Residue replacements in a nanobody against an exo-alpha-sialidase

The target is an exo-alpha-sialidase from a Deltaproteobacteria bacterium.

Target sequence: MLVSDDDGQQWRPVVSGLADPDVHQILPSARTKGLVVAACGEGVYRSLDRGEHWEKVTPSGARDFGSAVTEDGSGAVYLGIALGRPNTWLRRERADAAVFVSKDSGAHWVAAVEGLSGGVMATCPGIGGQGIFASTSEGDVLKIDSSGSRKIISGLPSISALAVGA

Starting nanobody, numbered sequentially along the chain: QVKLEESGGGLVQAGGSLRLSCAASGSIGSLYNVGWFRQAPGKEREFVADITRRSGRKYYADSVKGRFTIYRDNYKNTVYLQMNSLKPEDTAVYYCNAYSFALNKLYWGQGTQVTVSS

Modelled complex:
């Protein structure tokens, strides 16, 4: 992703100041000016100035594998995060994945769901602008919002992309 | 499809060294990382080390830190595990493993036996 700070005269990669070389997904916010959130291999980072400066904003705890990041219609940021890496999500050591929500652009996170055995592979905004849908590496689709989460589909092959129709 | 072929296992005396190799072939462009697990008889398979494809970031199990080094030759599409200061408890079948984000799929090699005698 490229960004220009001079009306298209010069362009730079939005991640060119980001300390984590393993950027898995990036959210350029449509609702919060200057906000960019990056889910990375060892943490979660944000910029408030379109990628000029970055700070680590990983939720508290042991999870640091950022796998997905999405913004809902209200500007809440949802983050998929897990222990380890996908090849370590075996049997008893499952991903222990979570979806965290921030209503303040990544400054503070609240868990919307925890203890997922599969990692969060894809997310998309929910219909009507509140909450999100999330898919897992074990073939589940969850609906997640401020009131909680529920599994709405199970038993699918692995899902690497989500979209909802208008 | 991705195919992983291990080599370099064998018998070695305690304190010795071995280098394992994992050659990857097929649709390897989609791989996120390549690494090693091991399984001793009667035990569950356990993580040893891995290396990410894009950045080369390395991870190690605590039991091997300082003794094992993982590294990659991108030209040969091969990942190596240099195992130094080997101990009898390192005796196991060592499996190469890789993950593809695009397919959400784990690939395993057939394994190579490492035996460390006292």
């Amino acid at each position: 992703m490229l960004v220009s700070d001079d009306d298209g005269q010069q362009w730079r990669p939005v991640v060119s100041g980001l300390a984590d070389p393993d950027v898995h997904q990036i959210l350029p916010s449509a609702r919060t000016k200057g906000l960019v959130v990056a889910a990375c291999g060892e943490g979660v980072y944000r910029s408030l100035d379109r990628g000029e400066h970055w700070e680590k904003v990983t939720p508290s705890g042991a999870r640091d594998f950022g796998s997905a990041v999405t913004e809902d219609g209200s500007g809440a940021v949802y983050l998929g995060i897990a222990l380890g890496r996908p090849n370590t999500w075996l049997r008893r050591e499952r991903a222990d994945a979570a979806v965290f929500v921030s209503k303040d652009s990544g400054a503070h996170w609240v868990a919307a769901v925890e203890g997922l055995s599969g990692g969060v592979m894809a997310t998309c905004p929910g219909i009507g602008g509140q909450g999100i849908f999330a898919s897992t590496s074990e073939g589940d689709v969850l609906k997640i919002d401020s009131s909680g989460s529920r599994k709405i589909i199970s038993g699918l092959p692995s899902i690497s992309a989500l979209a909802v129709g208008a | 499809q991705v195919k992983l072929e291990e080599s370099g296992g064998g018998l070695v005396q305690a304190g010795g060294s071995l280098r394992l190799s994992c050659a990857a072939s097929g649709s390897i462009g989609s791989l996120y990382n390549v690494g090693w697990f091991r399984q001793a008889p009667g035990k569950e398979r356990e993580f040893v080390a891995d290396i990410t494809r894009r950045s080369g970031r390395k991870y190690y199990a605590d039991s091997v830190k300082g003794r094992f080094t993982i590294y990659r030759d991108n030209y040969k599409n091969t990942v190596y595990l240099q195992m130094n200061s080997l101990k009898p408890e390192d005796t196991a079948v060592y499996y190469c493993n890789a993950y593809s984000f695009a397919l959400n799929k784990l690939y395993w090699g057939q394994g190579t036996q490492v035996t460390v005698s006292s």

All structures and outcomes here are computed predictions of the interface, and none is a laboratory measurement.

(1) N97H, in CDR3, is predicted to impair binding relative to the template (the best design so far, initially the starting nanobody). N97 hydrogen-bonds to target N87, whereas histidine only grazes it, and binder D50 also loses its hydrogen bond to N87. The ring may fit this polar cluster less well than the amide.

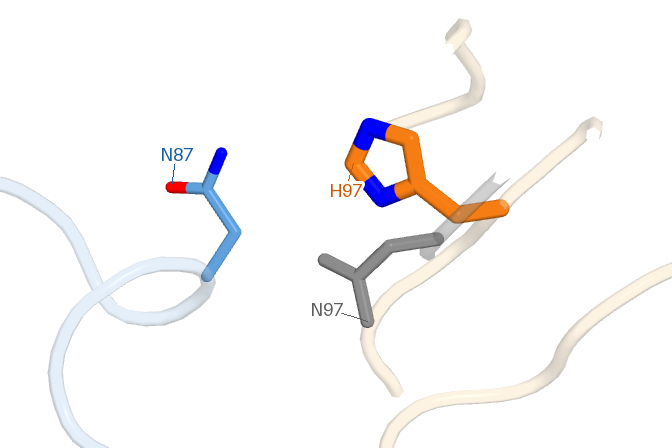
N97H near target N87, with the old side chain in gray, the new one in orange and target residues in blue. Only one of the repeated predictions is pictured each time, with dashes for its possible hydrogen bonds; the text counts only contacts that most of the models share.

(2) With N33Y, in CDR1, predicted binding is reduced. Tyrosine rests against target N87 without the hydrogen bond that asparagine makes, and the bond from binder N97 to N87 also disappears. New packing by binder F47 apparently does not compensate.

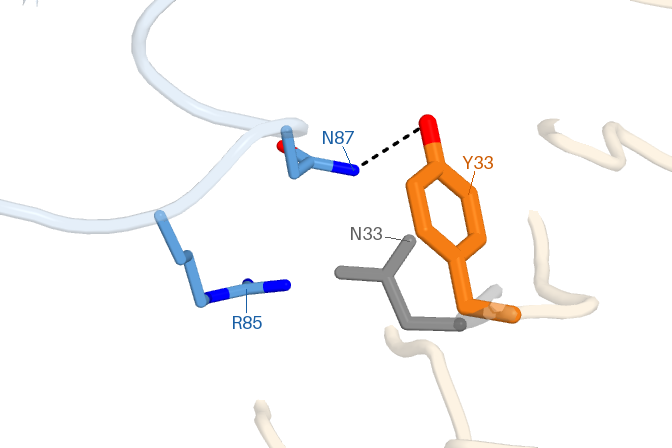
N33Y with target R85 and N87.

(3) S55R, in CDR2, leaves predicted binding essentially unchanged. Serine touches target P21 and hydrogen-bonds to D22, while arginine lies against target D20 and D22 without forming a salt bridge. Binder Y32 gains a hydrogen bond to D22, but binder R57 loses its salt bridge to D20, so gains and losses may cancel. The template is retained.

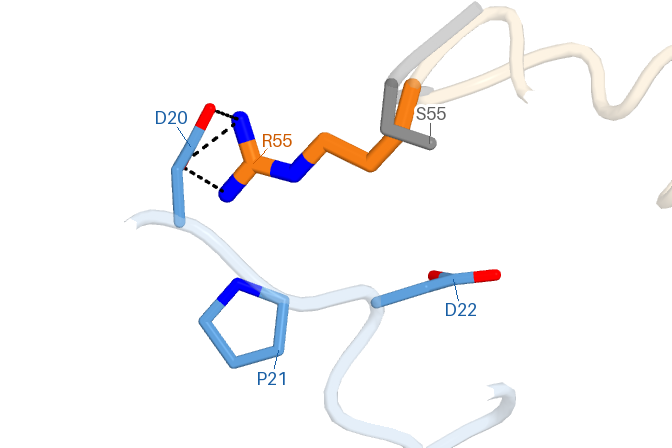
S55R with target D20, P21 and D22.

(4) D50R, in CDR2, is predicted to be severely damaging. Aspartate forms a salt bridge with target R85 and a hydrogen bond with N87, and the mutant has no reliable docked position. A long, positive side chain facing R85 probably causes repulsion and crowding.

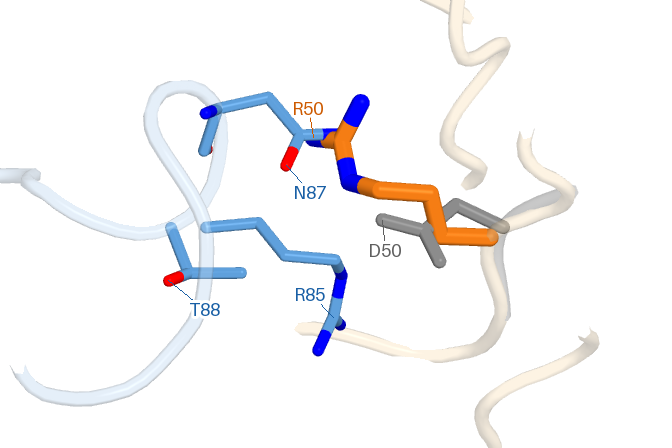
D50R, overlaid on the template's pose, with target R85, N87 and T88.

(5) For L106M, in CDR3, predicted binding is reduced. Leucine lies against target N87 and L90, but methionine keeps only the N87 contact. Branched leucine seems to fill this hydrophobic spot better than the flexible, linear methionine.

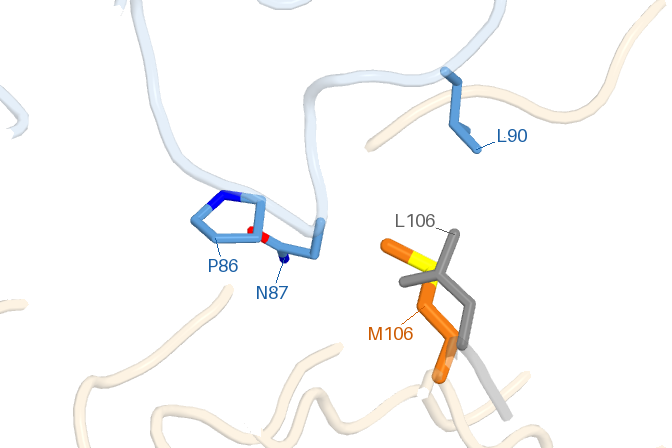
L106M with target P86, N87 and L90.

(6) R53W+Y99F, in CDR2 and CDR3 respectively, is predicted to improve binding. Neither residue at position 53 contacts the target consistently. F99 keeps tyrosine's contact with target P86 and adds M121, while binder F37 reaches target T88 and binder N104 hydrogen-bonds to the backbone of target I159. Removing the hydroxyl plausibly suits these nonpolar neighbours, although neither replacement is tested alone. This mutant becomes the template.

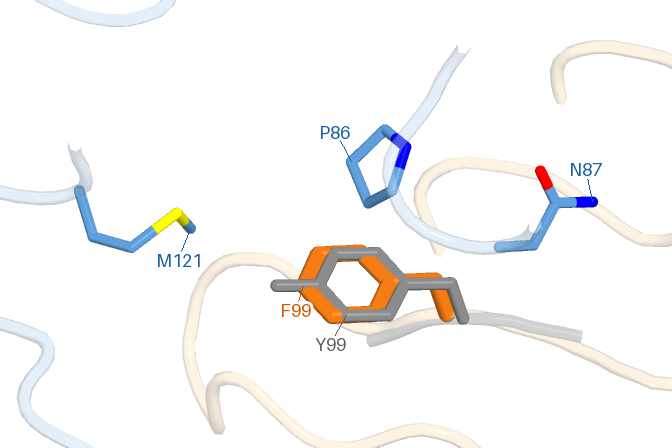
Y99F with target P86, N87 and M121.

(7) N97D is predicted to impair binding strongly. In the new template N97 makes only marginal contact with target N87, and aspartate forms a hydrogen bond there. However, binder Y32 loses its bond to target H24, and binder N104 no longer packs against target M121 and S158. The cost of sheltering an unpaired charge from water may outweigh the new bond.

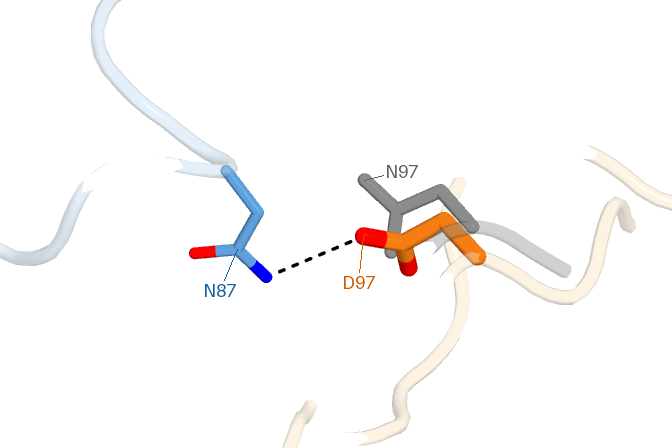
N97D with target N87.

(8) With D50Y+R57E, both in CDR2, predicted binding is greatly reduced. No dependable pose remains. The mutant removes the aspartate paired with target R85 and reverses the charge of R57, which forms salt bridges with target D20, D22 and E42. Either replacement could be responsible.

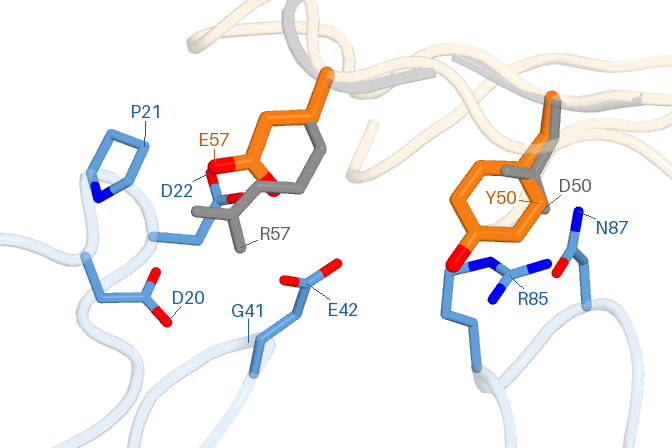
D50Y+R57E, overlaid on the template's pose, with target D20, D22, E42, R85 and N87 among the residues shown.

(9) N33H is predicted to be damaging. Asparagine packs against target N87 and hydrogen-bonds to it, whereas histidine bonds to its backbone and also touches target P86. Binder F37, D50 and F101 lose packing against target T88, R85 and P86, respectively. As with tyrosine, a ring here seems to disturb neighbouring contacts.

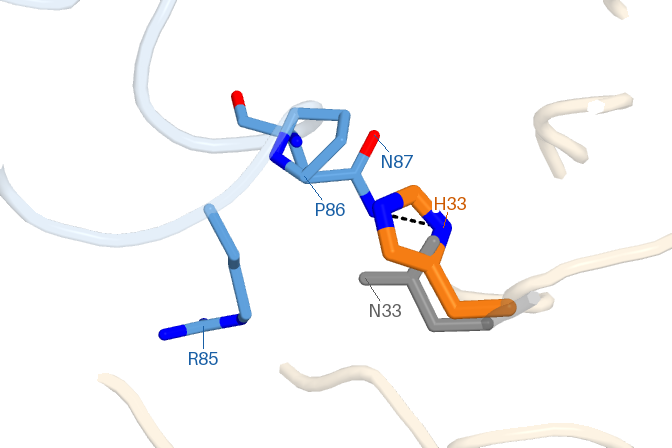
N33H with target R85, P86 and N87.

(10) D50Q+N97S is predicted to be highly damaging. The nanobody can no longer be placed with confidence. Glutamine lacks the charge that pairs with target R85, and serine shortens a side chain that only brushes target N87. The lost salt bridge is a plausible cause, but the two effects are not separated.

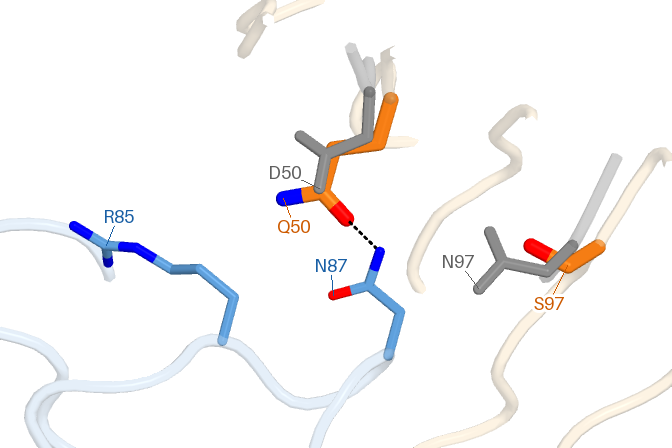
D50Q+N97S with target R85 and N87.

(11) For D50T, predicted binding is reduced. Threonine preserves the hydrogen bond to target N87 but gives up the salt bridge and packing with R85, which gains a hydrogen bond from binder Y59. Binder N104 also loses its bond to target I159. This single replacement suggests that hydrogen bonding cannot fully substitute for the negative charge.

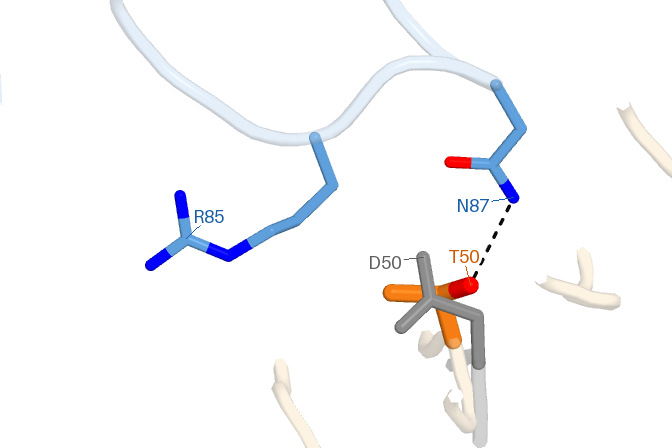
D50T with target R85 and N87.

(12) R57T is predicted to impair binding. Threonine touches target P21 and D22 but makes none of arginine's salt bridges to D20, D22 and E42. The nanobody shifts, and binder D50 loses its hydrogen bond to target N87. A long, positive side chain appears to anchor CDR2 on this acidic patch.

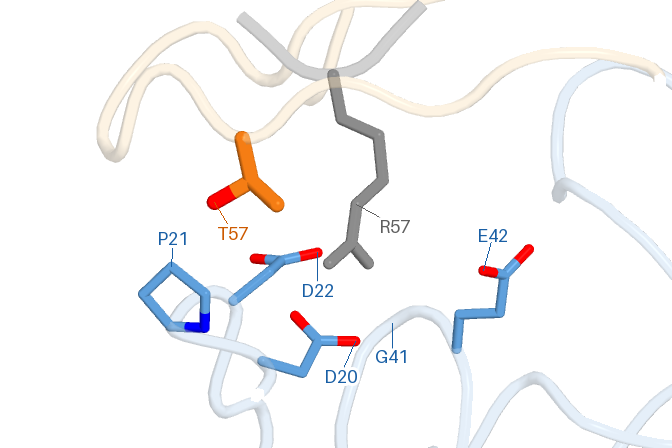
R57T with target D20, P21, D22, G41 and E42.

(13) With T52K, in CDR2, predicted binding is reduced. Threonine hardly reaches target D22, and lysine forms a salt bridge with it. At the same time, binder S55 loses its hydrogen bond to D22 and binder R57 its salt bridge to target D20. The added charge may compete for acidic residues that are already engaged.

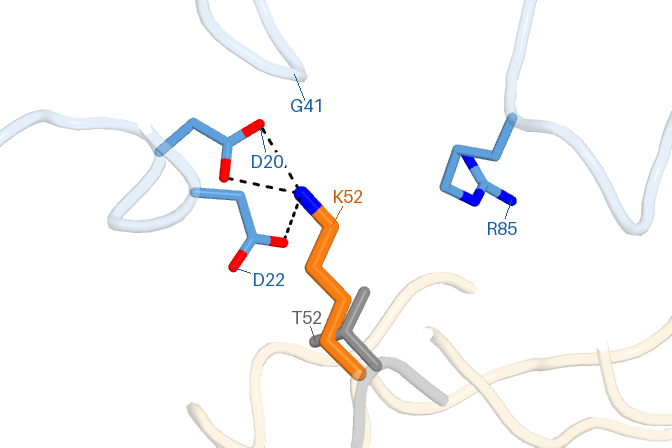
T52K with target D20, D22, G41 and R85.

(14) S55D+F101V, in CDR2 and CDR3 respectively, is predicted to impair binding severely. No convincing complex is obtained. Aspartate would put a negative charge beside target D22, and valine is probably too small to cover target H24, F65, P86 and M121 as F101 does. Their separate contributions are unknown.

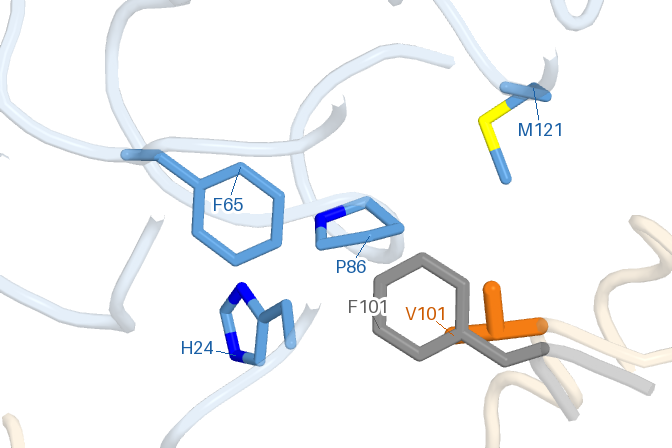
F101V, overlaid on the template's pose, with target H24, F65, P86 and M121.

(15) For D50G+L103G, predicted binding is sharply reduced. The binding position becomes uncertain. G50 has no side chain to engage target R85 or N87. L103, in CDR3, only skims target S158, but glycine could loosen that loop, so the loss cannot be assigned to position 50 alone.

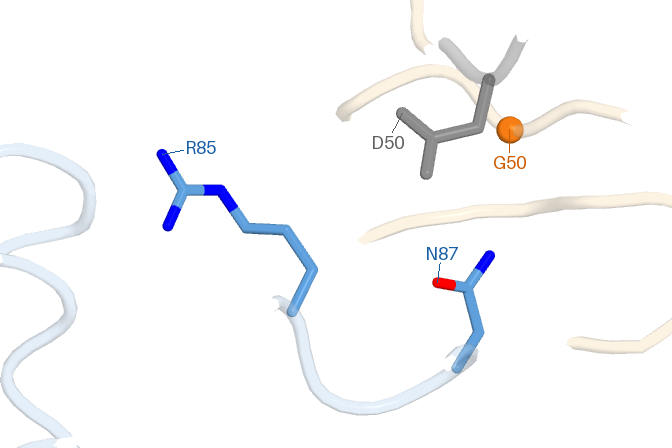
D50G with target R85 and N87.

(16) S55I is predicted to be advantageous. Isoleucine gives up serine's hydrogen bond to target D22 and packs against both P21 and D22. Binder Y32 now packs against D22 and hydrogen-bonds to it, although binder R57 loses its salt bridge there. A nonpolar side chain probably suits the proline ring while leaving D22 free for another partner. This mutant becomes the template.

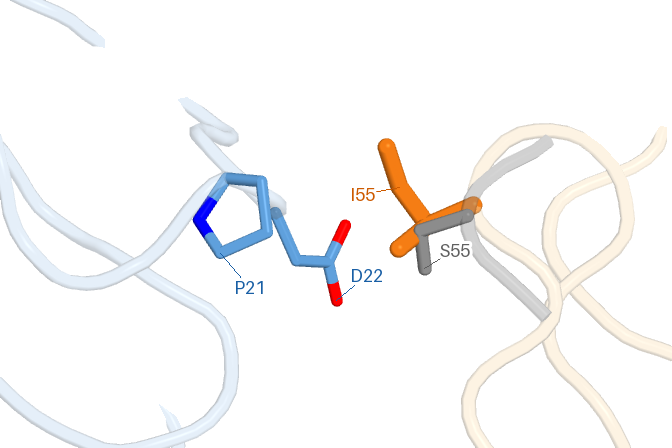
S55I with target P21 and D22.

The best design carries R53W+Y99F+S55I. Its predicted binding is greatly improved over the starting nanobody, and the modelled interface is of moderate confidence.

Final nanobody: QVKLEESGGGLVQAGGSLRLSCAASGSIGSLYNVGWFRQAPGKEREFVADITWRIGRKYYADSVKGRFTIYRDNYKNTVYLQMNSLKPEDTAVYYCNAFSFALNKLYWGQGTQVTVSS

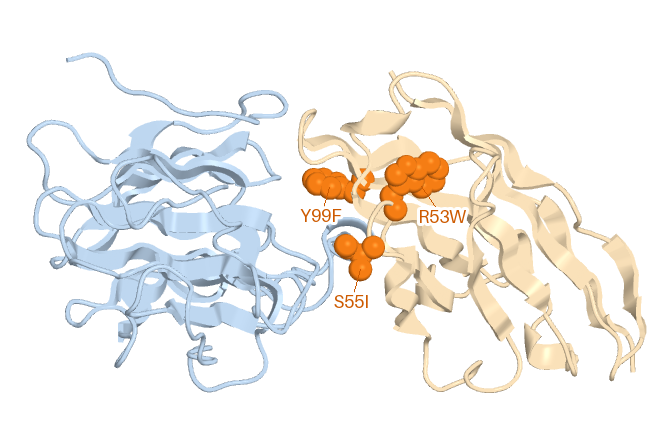
The final complex, with the target in pale blue, the nanobody in pale orange and side chains that differ from the start as orange spheres.

The predictions favor a binder that matches the target's charges and fits closely around its N87. Binder position 50 prefers aspartate, facing target R85 and N87, and position 57 prefers arginine, facing target D20 and E42. The compact, neutral amides of binder N33 and N97 suit target N87 better than any alternative tried.

Nonpolar contacts complete the modelled interface. Binder Y32, F99 and F101 cover the target surface formed by H24, F65, P86 and M121, although the evidence for both phenylalanines comes from double mutants. Isoleucine is favored at binder position 55, against target P21, and leucine is preferred to methionine at 106. Binder N104 holds target S158 to S160, and framework F37, E44 and W108 meet the target's T88 to R92 stretch, but these positions are not varied.

The predictions argue against removing the charges at binder positions 50 and 57, placing rings at 33 or 97, and adding an acid at 97 or a lysine at 52. A new hydrogen bond or salt bridge is not enough when the contacts around it are lost.